Reading a nanobody interface on a phosphate transporter substrate-binding protein, swap by swap

The target is the phosphate ABC transporter substrate-binding protein from Pseudoalteromonas xiamenensis.

Target sequence (possibly one domain of the protein): MLLSMSPAVSAEVAVIVHPSNNVALDKAEIERIFLGKSKAFSSGETAIPTNLAAGAATRSEFEDKVLGRTSAQVNAYWAKLVFTGKGTKPKELDSDGQVTEFVAGNVGAIAYVAASSVTGNVKVVATF

Starting nanobody, numbered sequentially along the chain: EVQLVESGGGLVQAGGSLRLSCVASGIIFSSTILAWYRQPPGNERDWVATITSRGTSYADSVKGRFTVSRDNAKNTLYLQMNSLEPEDTATYYCWDTKRQIWGQGTLVTVSS

Modelled complex:
Amino acid sequence: MLLSMSPAVSAEVAVIVHPSNNVALDKAEIERIFLGKSKAFSSGETAIPTNLAAGAATRSEFEDKVLGRTSAQVNAYWAKLVFTGKGTKPKELDSDGQVTEFVAGNVGAIAYVAASSVTGNVKVVATF
Amino acid sequence: EVQLVESGGGLVQAGGSLRLSCVASGIIFSSTILAWYRQPPGNERDWVATITSRGTSYADSVKGRFTVSRDNAKNTLYLQMNSLEPEDTATYYCWDTKRQIWGQGTLVTVSS
């Protein structure tokens, strides 16, 4: 059993949107947007879901906690949709900083970052 | 049972300051992202500020005037409001982003 004095690391994932976006979102609605099942917020505004790059720890946490799927299952889901022409994968960005910047600059953006990485002019709508 | 209770609202003249508090029962603030929202009379709730374990963020309309903080020992979230303007008149709510629960609100009225 490891008893080192490691700092506690929050596994929390924060879902962020542009500050002008006044929608309330629950887990099910976030899931529908990130799986391409909903293309707009309840307000009618077009939703632009954004992923971190494959292999990011925060992405795996989001997939597990929000989508209820392993990364392999998410990959298979999208491969099927893309192959059958029924969907387009969300764009990918390489860091929490890039994600935060994109969300702050794009009114329809919805994304996730590690909770500890929330900075700048973005609104947190849920934490998982 | 989890409840959030805001306090510290009241009537203040423009240019004045207020400090709002939000106390939780049944949850521990130190491990969650907390936010302040406000609802001006006859309008929708607007986001004001967010606090995480490592940082804060603010709506453009309050940057430089409002400061969000928390005291984990007292399980209390604060909003320090300086240089208040009549446009800051609203009911202020704290929000637990993980549990998605609201407090009951505290009214701030800023007179000219």
């Amino acid at each position: 059993m490891l008893l080192s004095m490691s700092p506690a690391v929050s596994a929390e994932v924060a879902v962020i949107v542009h500050p002008s976006n006044n929608v309330a979102l629950d887990k099910a609605e976030i899931e529908r947007i990130f799986l391409g099942k909903s293309k707009a917020f309840s307000s009618g505004e077009t939703a632009i879901p954004t992923n971190l790059a494959a292999g990011a720890a925060t992405r795996s946490e989001f997939e597990d906690k929000v989508l209820g799927r392993t990364s392999a299952q998410v990959n298979a889901y999208w491969a099927k949709l893309v192959f059958t022409g029924k969907g387009t994968k969300p764009k990918e960005l390489d860091s929490d900083g890039q994600v935060t910047e994109f969300v702050a600059g794009n009114v329809g953006a919805i994304a996730y970052v590690a909770a500890s990485s929330v900075t700048g002019n973005v609104k947190v709508v849920a934490t998982f | 049972e989890v409840q959030l209770v805001e306090s510290g609202g009241g009537l203040v003249q423009a240019g004045g300051s207020l400090r709002l508090s939000c106390v939780a029962s049944g949850i521990i603030f130190s491990s969650t992202i907390l936010a302040w929202y406000r609802q001006p009379p006859g309008n929708e709730r607007d986001w004001v500020a967010t606090i995480t374990s490592r940082g804060t963020s603010y709506a453009d309309s309050v940057k430089g005037r409002f400061t969000v903080s928390r005291d984990n020992a007292k399980n209390t979230l604060y909003l320090q409001m300086n240089s208040l303007e009549p446009e800051d008149t609203a009911t202020y709510y704290c929000w637990d982003t993980k549990r998605q629960i609201w407090g009951q609100g505290t009214l701030v009225t800023v007179s000219s």

Every structure here is computed, not measured, and each reported effect rests on an interface score from a structure prediction model.

Step 1. The swap is T50Q, in CDR2, and its predicted effect is positive, so Gln50 joins the reference. Thr50 only rests against the target's Val124, whereas Gln50 hydrogen-bonds through its side chain to the backbone of Val122 and Val124. The whole pose shifts too: the binder's Trp47 gives up Pro19 and Val122, and Asp60 loses its bond to Asn121, while Ser57 meets Gly120 and Trp95 bonds to the backbone of Val125. The longer, polar side chain probably helps by reaching backbone that threonine does not.

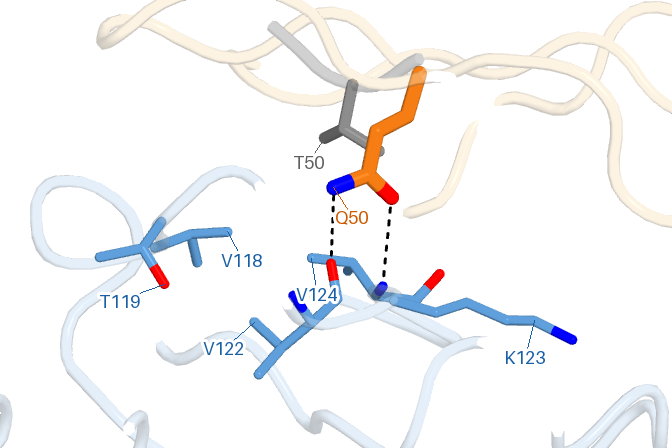
Close-up of T50Q with the old side chain in gray, the new one in orange and target residues Val118, Thr119, Val122, Lys123 and Val124 in blue. These views use one predicted model apiece and draw its polar contacts as dashes; the text goes by what most predictions agree on, which may be fewer bonds.

Step 2. G55N, also in CDR2, comes out ahead of the reference in the prediction and is carried forward. Gly55 has no lasting contact with the target. Asn55 forms a side-chain hydrogen bond to the backbone of the target's Val118. A likely reason is that glycine has no side chain to offer, while asparagine brings a polar one.

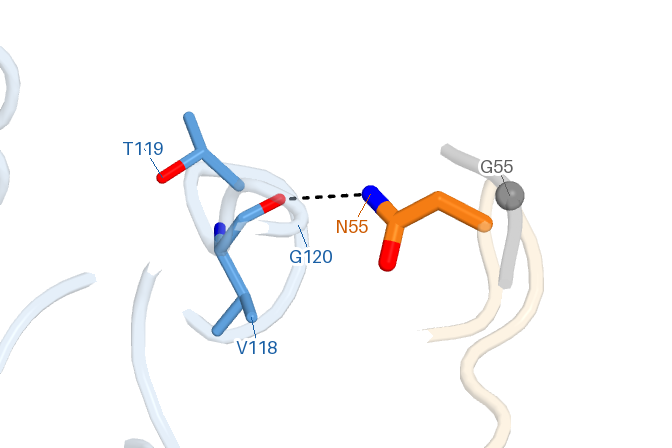
Close-up of G55N beside target residues Val118, Thr119 and Gly120.

Step 3. Two CDR2 swaps are made together, Q50T/S57T, and predicted affinity falls sharply; the reference stands. In it, Gln50 bonds to the backbone of the target's Val122 and Val124 and lies against Lys123 and Val124, while Ser57 touches Gly120. The model does not settle on a placement for either threonine, so their contacts cannot be read. Losing the longer polar side chain at position 50 may matter, in line with step 1, but the pair leaves the blame unassigned.

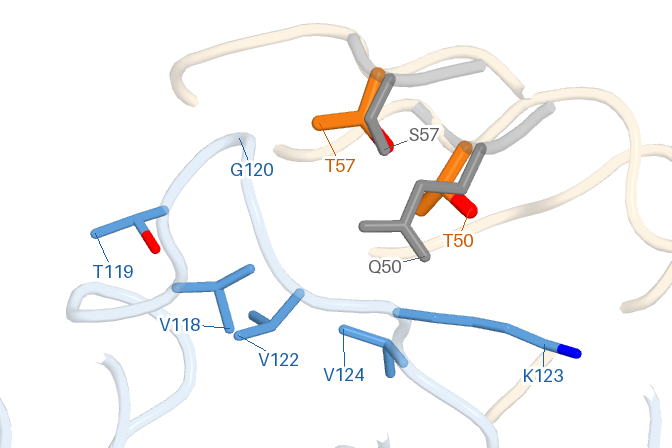
Close-up of Q50T/S57T with target residues Val118, Thr119, Gly120, Val122, Lys123 and Val124.

Step 4. With R54F/N55Y, neighbors in CDR2, the design is expected to be a weaker binder than the reference, which is kept. Arg54 only grazes the target's Ser116, and Phe54 finds no lasting contact at all. Tyr55 lies against Thr119 and Gly120 but gives up the bond Asn55 makes to the backbone of Val118. Two bulky aromatic rings probably suit this polar stretch poorly, though the separate cost of each is unknown.

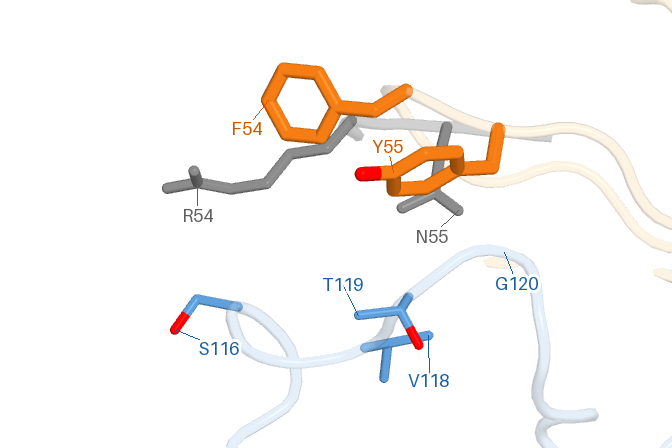
Close-up of R54F/N55Y with target residues Ser116, Val118, Thr119 and Gly120.

Step 5. T97A, in CDR3, has a negative predicted effect, and Thr97 stays. Thr97 hydrogen-bonds to the target's Thr127 both backbone to backbone and through its side chain, and it lies against Val124, Val125 and Ala126. Ala97 loses both bonds and keeps only light contact. New bonds from the binder's Gln100 to the backbone of Leu25 and Val125 do not make up the difference. Alanine's nonpolar side chain cannot hydrogen-bond, which probably accounts for part of the loss.

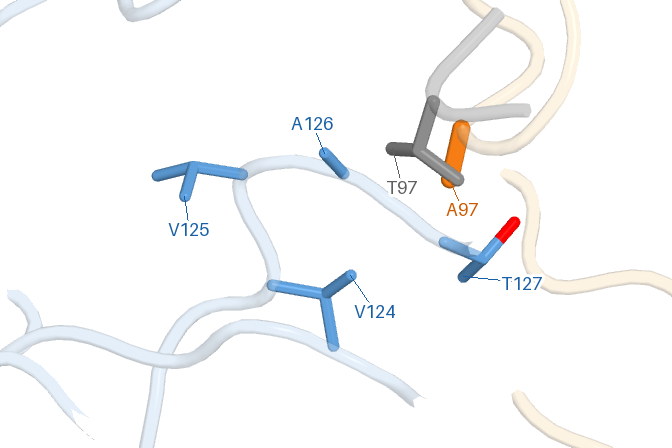
Close-up of T97A with target residues Val124, Val125, Ala126 and Thr127.

Step 6. R54Q, in CDR2, leaves predicted affinity about where it was, and the reference keeps Arg54. Arginine and glutamine both make only slight contact with the target's Ser116. The positive charge therefore seems to contribute little at this position.

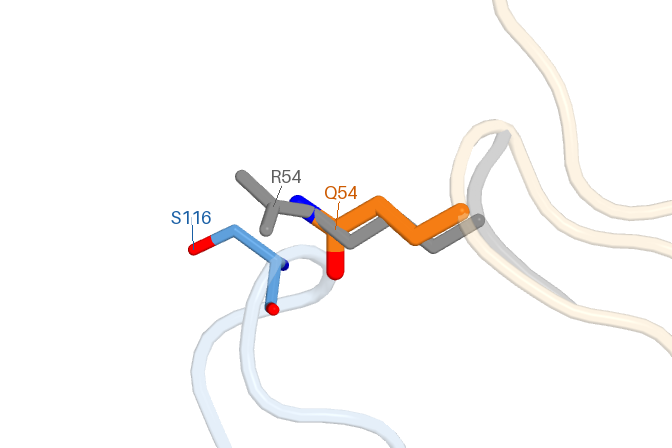
Close-up of R54Q with target residue Ser116.

Step 7. T52P, in CDR2, falls far behind the reference in the prediction and is not kept. Thr52 sits against the target's Val118; Pro52 has no lasting contact. Nearby, the binder's Asn55 loses its bond to the backbone of Val118, and Ile33 loses Thr127. Proline's nonpolar ring seems a poor substitute for threonine here, with the damage spreading to its neighbors.

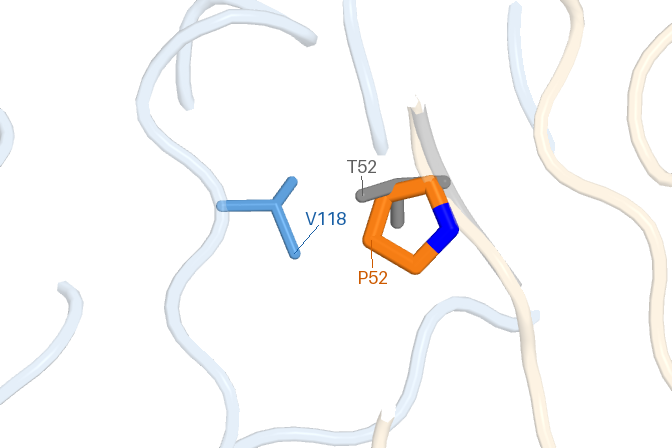
Close-up of T52P with target residue Val118.

Step 8. T97H returns to CDR3, and the design is expected to be a much weaker binder; Thr97 remains. His97 bonds to the backbone of the target's Val124 and still lies against Val124, Val125 and Thr127, but both of Thr97's hydrogen bonds to Thr127 are gone. The binder's Trp95 and Lys98 also lose bonds, to the backbone of Val125 and to Thr127. Histidine's larger ring is probably too big to take threonine's place.

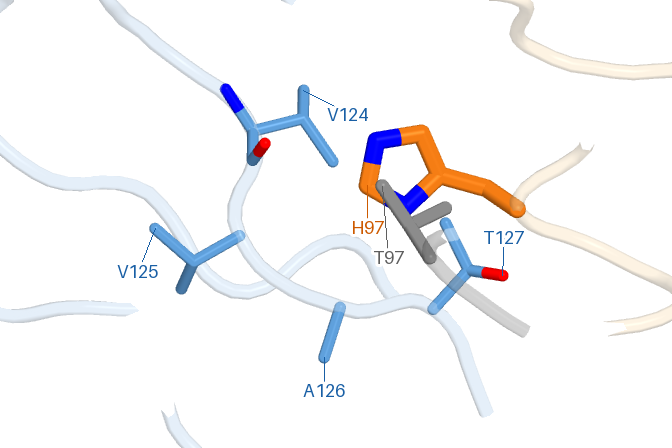
Close-up of T97H with target residues Val124, Val125, Ala126 and Thr127.

Step 9. For K98R, in CDR3, the prediction shows no real change, and Lys98 stays in the reference. Both residues form a salt bridge with the target's Glu12, and both bond to Thr127 through their own backbone. Arg98 adds contact with Phe128, and the binder's Thr32 and Arg54 pick up bonds to Glu12 and to the backbone of Ser116, yet none of this registers as a gain. Either positive charge appears able to answer Glu12.

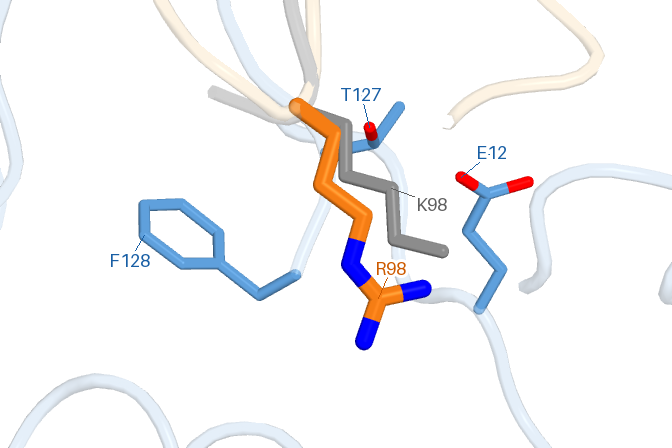
Close-up of K98R with target residues Glu12, Thr127 and Phe128.

Step 10. I33L, in CDR1, brings a large drop in predicted affinity, so Ile33 is retained. Ile33 nestles against the target's Ala115, Val124 and Thr127. The placement of Leu33 is too uncertain to say what replaces those contacts. Since the two side chains match in size and greasiness, their different branching is the likelier cause.

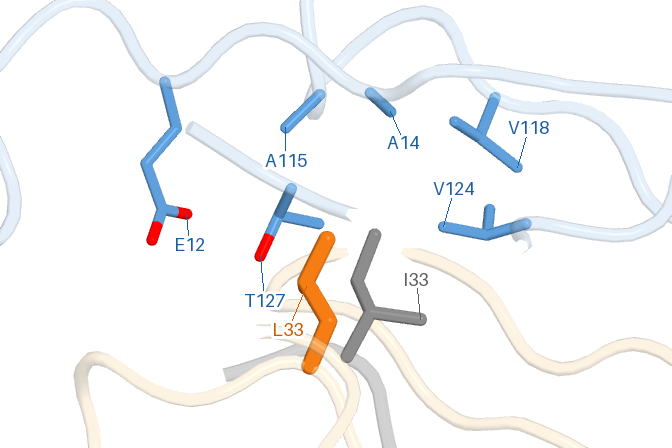
Close-up of I33L with target residues Glu12, Ala14, Ala115, Val118, Val124 and Thr127.

Step 11. T52K, in CDR2, has a strongly negative predicted effect, and Thr52 stays. Lys52 leaves Val118 and instead touches the target's Ser116 and bonds to its backbone. The binder's Ser57 gains a bond to the backbone of Gly120, but Asn55 loses its bond to Val118, as it does with Pro52. A long, charged side chain probably does not fit where compact threonine meets Val118.

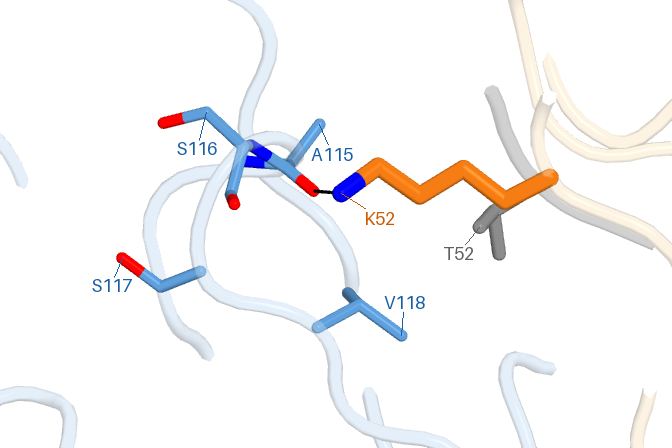
Close-up of T52K with target residues Ala115, Ser116, Ser117 and Val118.

Step 12. Y58G/T97S pairs a CDR2 swap with one in CDR3, and the design is expected to be a stronger binder; both swaps enter the reference. Position 58 has no lasting target contact before or after. Ser97 keeps both hydrogen bonds to the target's Thr127 while shedding Thr97's contacts with Val124, Val125 and Ala126. Serine's small size and polar hydroxyl appear to suit the site, but the gain cannot be divided between the two swaps.

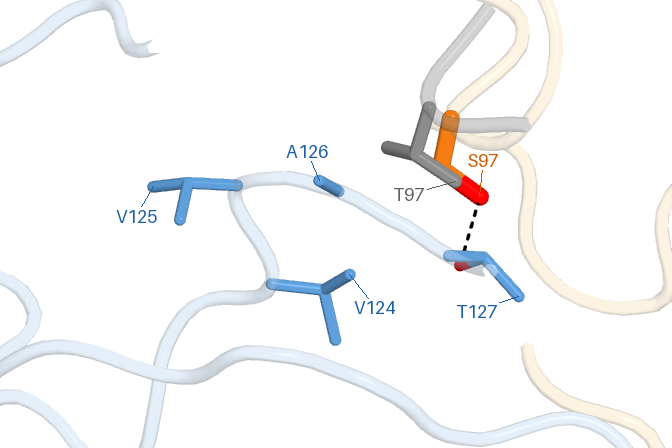
Close-up of T97S, one of the two swaps, with target residues Val124, Val125, Ala126 and Thr127.

Step 13. S57T/A59H, both in CDR2, comes out behind the reference in the prediction and is set aside. Thr57 keeps Ser57's contact with the target's Gly120 and adds a bond to its backbone, while position 59 has no lasting contact either way. The binder's Ile33 does lose Ala115, but the contacts do not clearly explain the result.

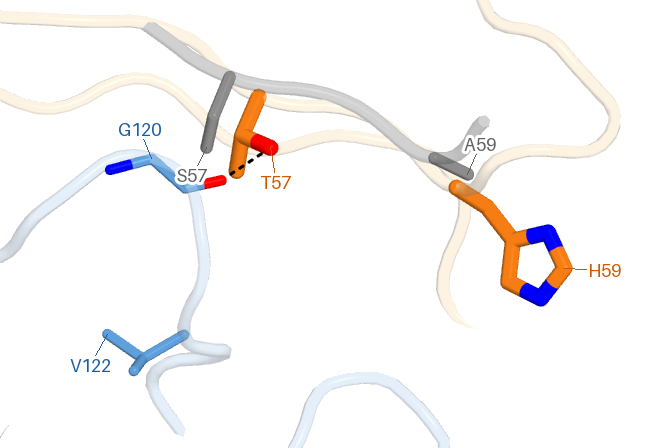
Close-up of S57T/A59H with target residues Gly120 and Val122.

Step 14. A59H is now tried alone, and predicted affinity barely moves; the reference keeps Ala59. Neither alanine nor histidine has a lasting contact with the target, which fits the flat result. The loss in step 13 therefore points to S57T, or to the two swaps acting together.

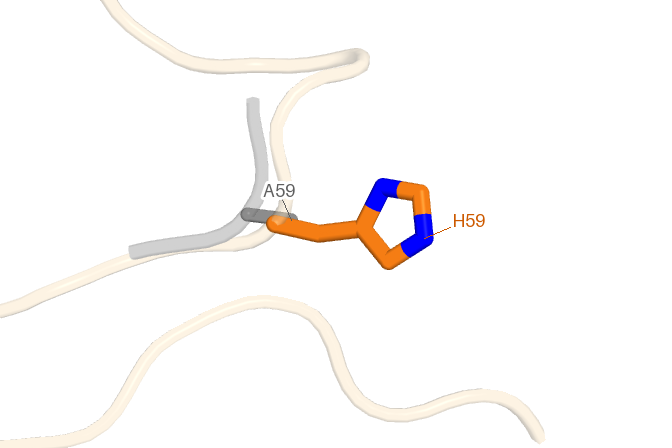
Close-up of A59H, with no target residue near enough to be drawn.

Step 15. With Q100L, in CDR3, predicted affinity rises, and Leu100 joins the reference. Gln100 bonds through its side chain to the backbone of the target's Leu25 and Val125. Leu100 gives up those bonds and lies against Asp26 and Ala126, and the binder's Ser97 now touches Ala126 as well. Greasy contact with Ala126 may be worth more here than the polar bonds it replaces.

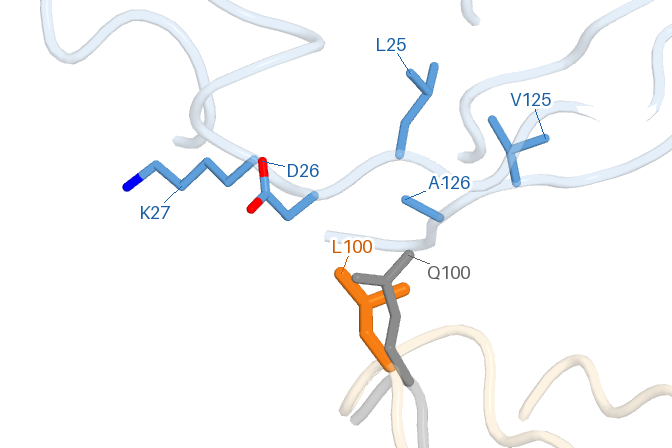
Close-up of Q100L with target residues Leu25, Asp26, Lys27, Val125 and Ala126.

Step 16. S31G, in CDR1, makes no real difference to the prediction, and Ser31 is kept. Serine and glycine alike only brush the target's Glu12, so the small polar side chain seems to add little.

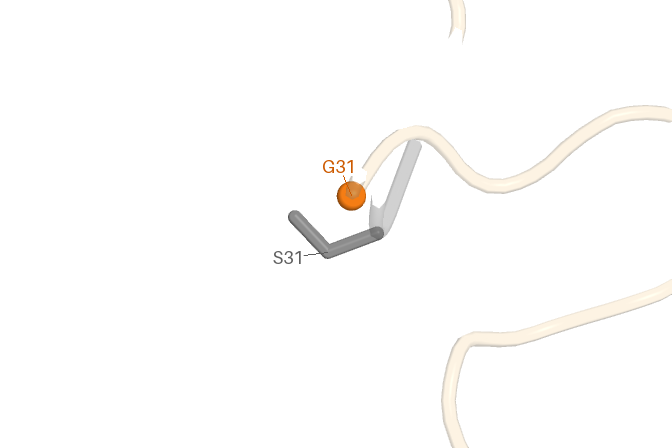
Close-up of S31G, with no target residue near enough to be drawn.

Step 17. R54N/N55D changes two CDR2 neighbors at once, and its predicted effect is negative; the reference is unchanged. Asn54 is shorter than Arg54 and barely meets the target's Ser116. Asp55 loses the bond to the backbone of Val118, keeping only faint contact around it. Aspartate is about the size of asparagine, so its negative charge is a plausible culprit, though the two swaps are not separated.

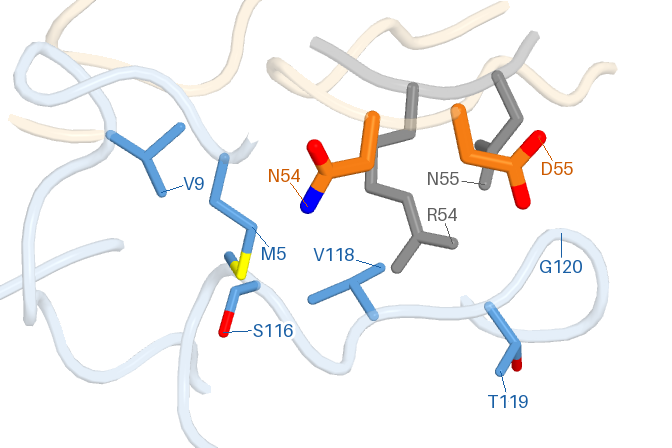
Close-up of R54N/N55D with target residues Met5, Val9, Ser116, Val118, Thr119 and Gly120.

The best design overall is the one reached at step 15, carrying T50Q, G55N, Y58G, T97S and Q100L. It is predicted to be a far stronger binder than the starting nanobody.

Final design: EVQLVESGGGLVQAGGSLRLSCVASGIIFSSTILAWYRQPPGNERDWVAQITSRNTSGADSVKGRFTVSRDNAKNTLYLQMNSLEPEDTATYYCWDSKRLIWGQGTLVTVSS

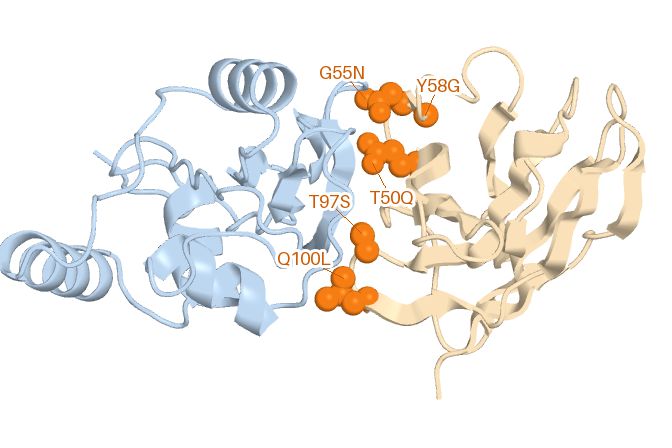
The whole final complex, with the target in pale blue, the binder in pale orange and the side chains that differ from the start as orange spheres.

What the predictions favor on this target is a binder whose CDR2 reaches the backbone with polar side chains. Position 50 favors long, polar glutamine, bonding to Val122 and Val124, and position 55 favors uncharged asparagine, bonding to Val118. Between them, position 52 calls for compact threonine against Val118; proline and lysine both cost a great deal. Serine is the safer choice at 57, though threonine was never tested there alone. Position 54 accepts arginine or glutamine.

In CDR1, isoleucine at 33 suits the greasy patch around Val124, and even leucine is predicted to hurt. In CDR3, position 97 needs a small side chain with a hydroxyl to bond Thr127: alanine lacks the hydroxyl and histidine is too large. Serine may improve on threonine, but it arrived together with Y58G. Position 98 works with either positive charge facing Glu12, and position 100 favors greasy leucine near Ala126.

The swaps to avoid are those that give up the bonds to Val118 or Thr127, add aromatic bulk at 54 and 55, or put a negative charge at 55, with the caution that the swaps at 54 and 55 were penalized only as pairs.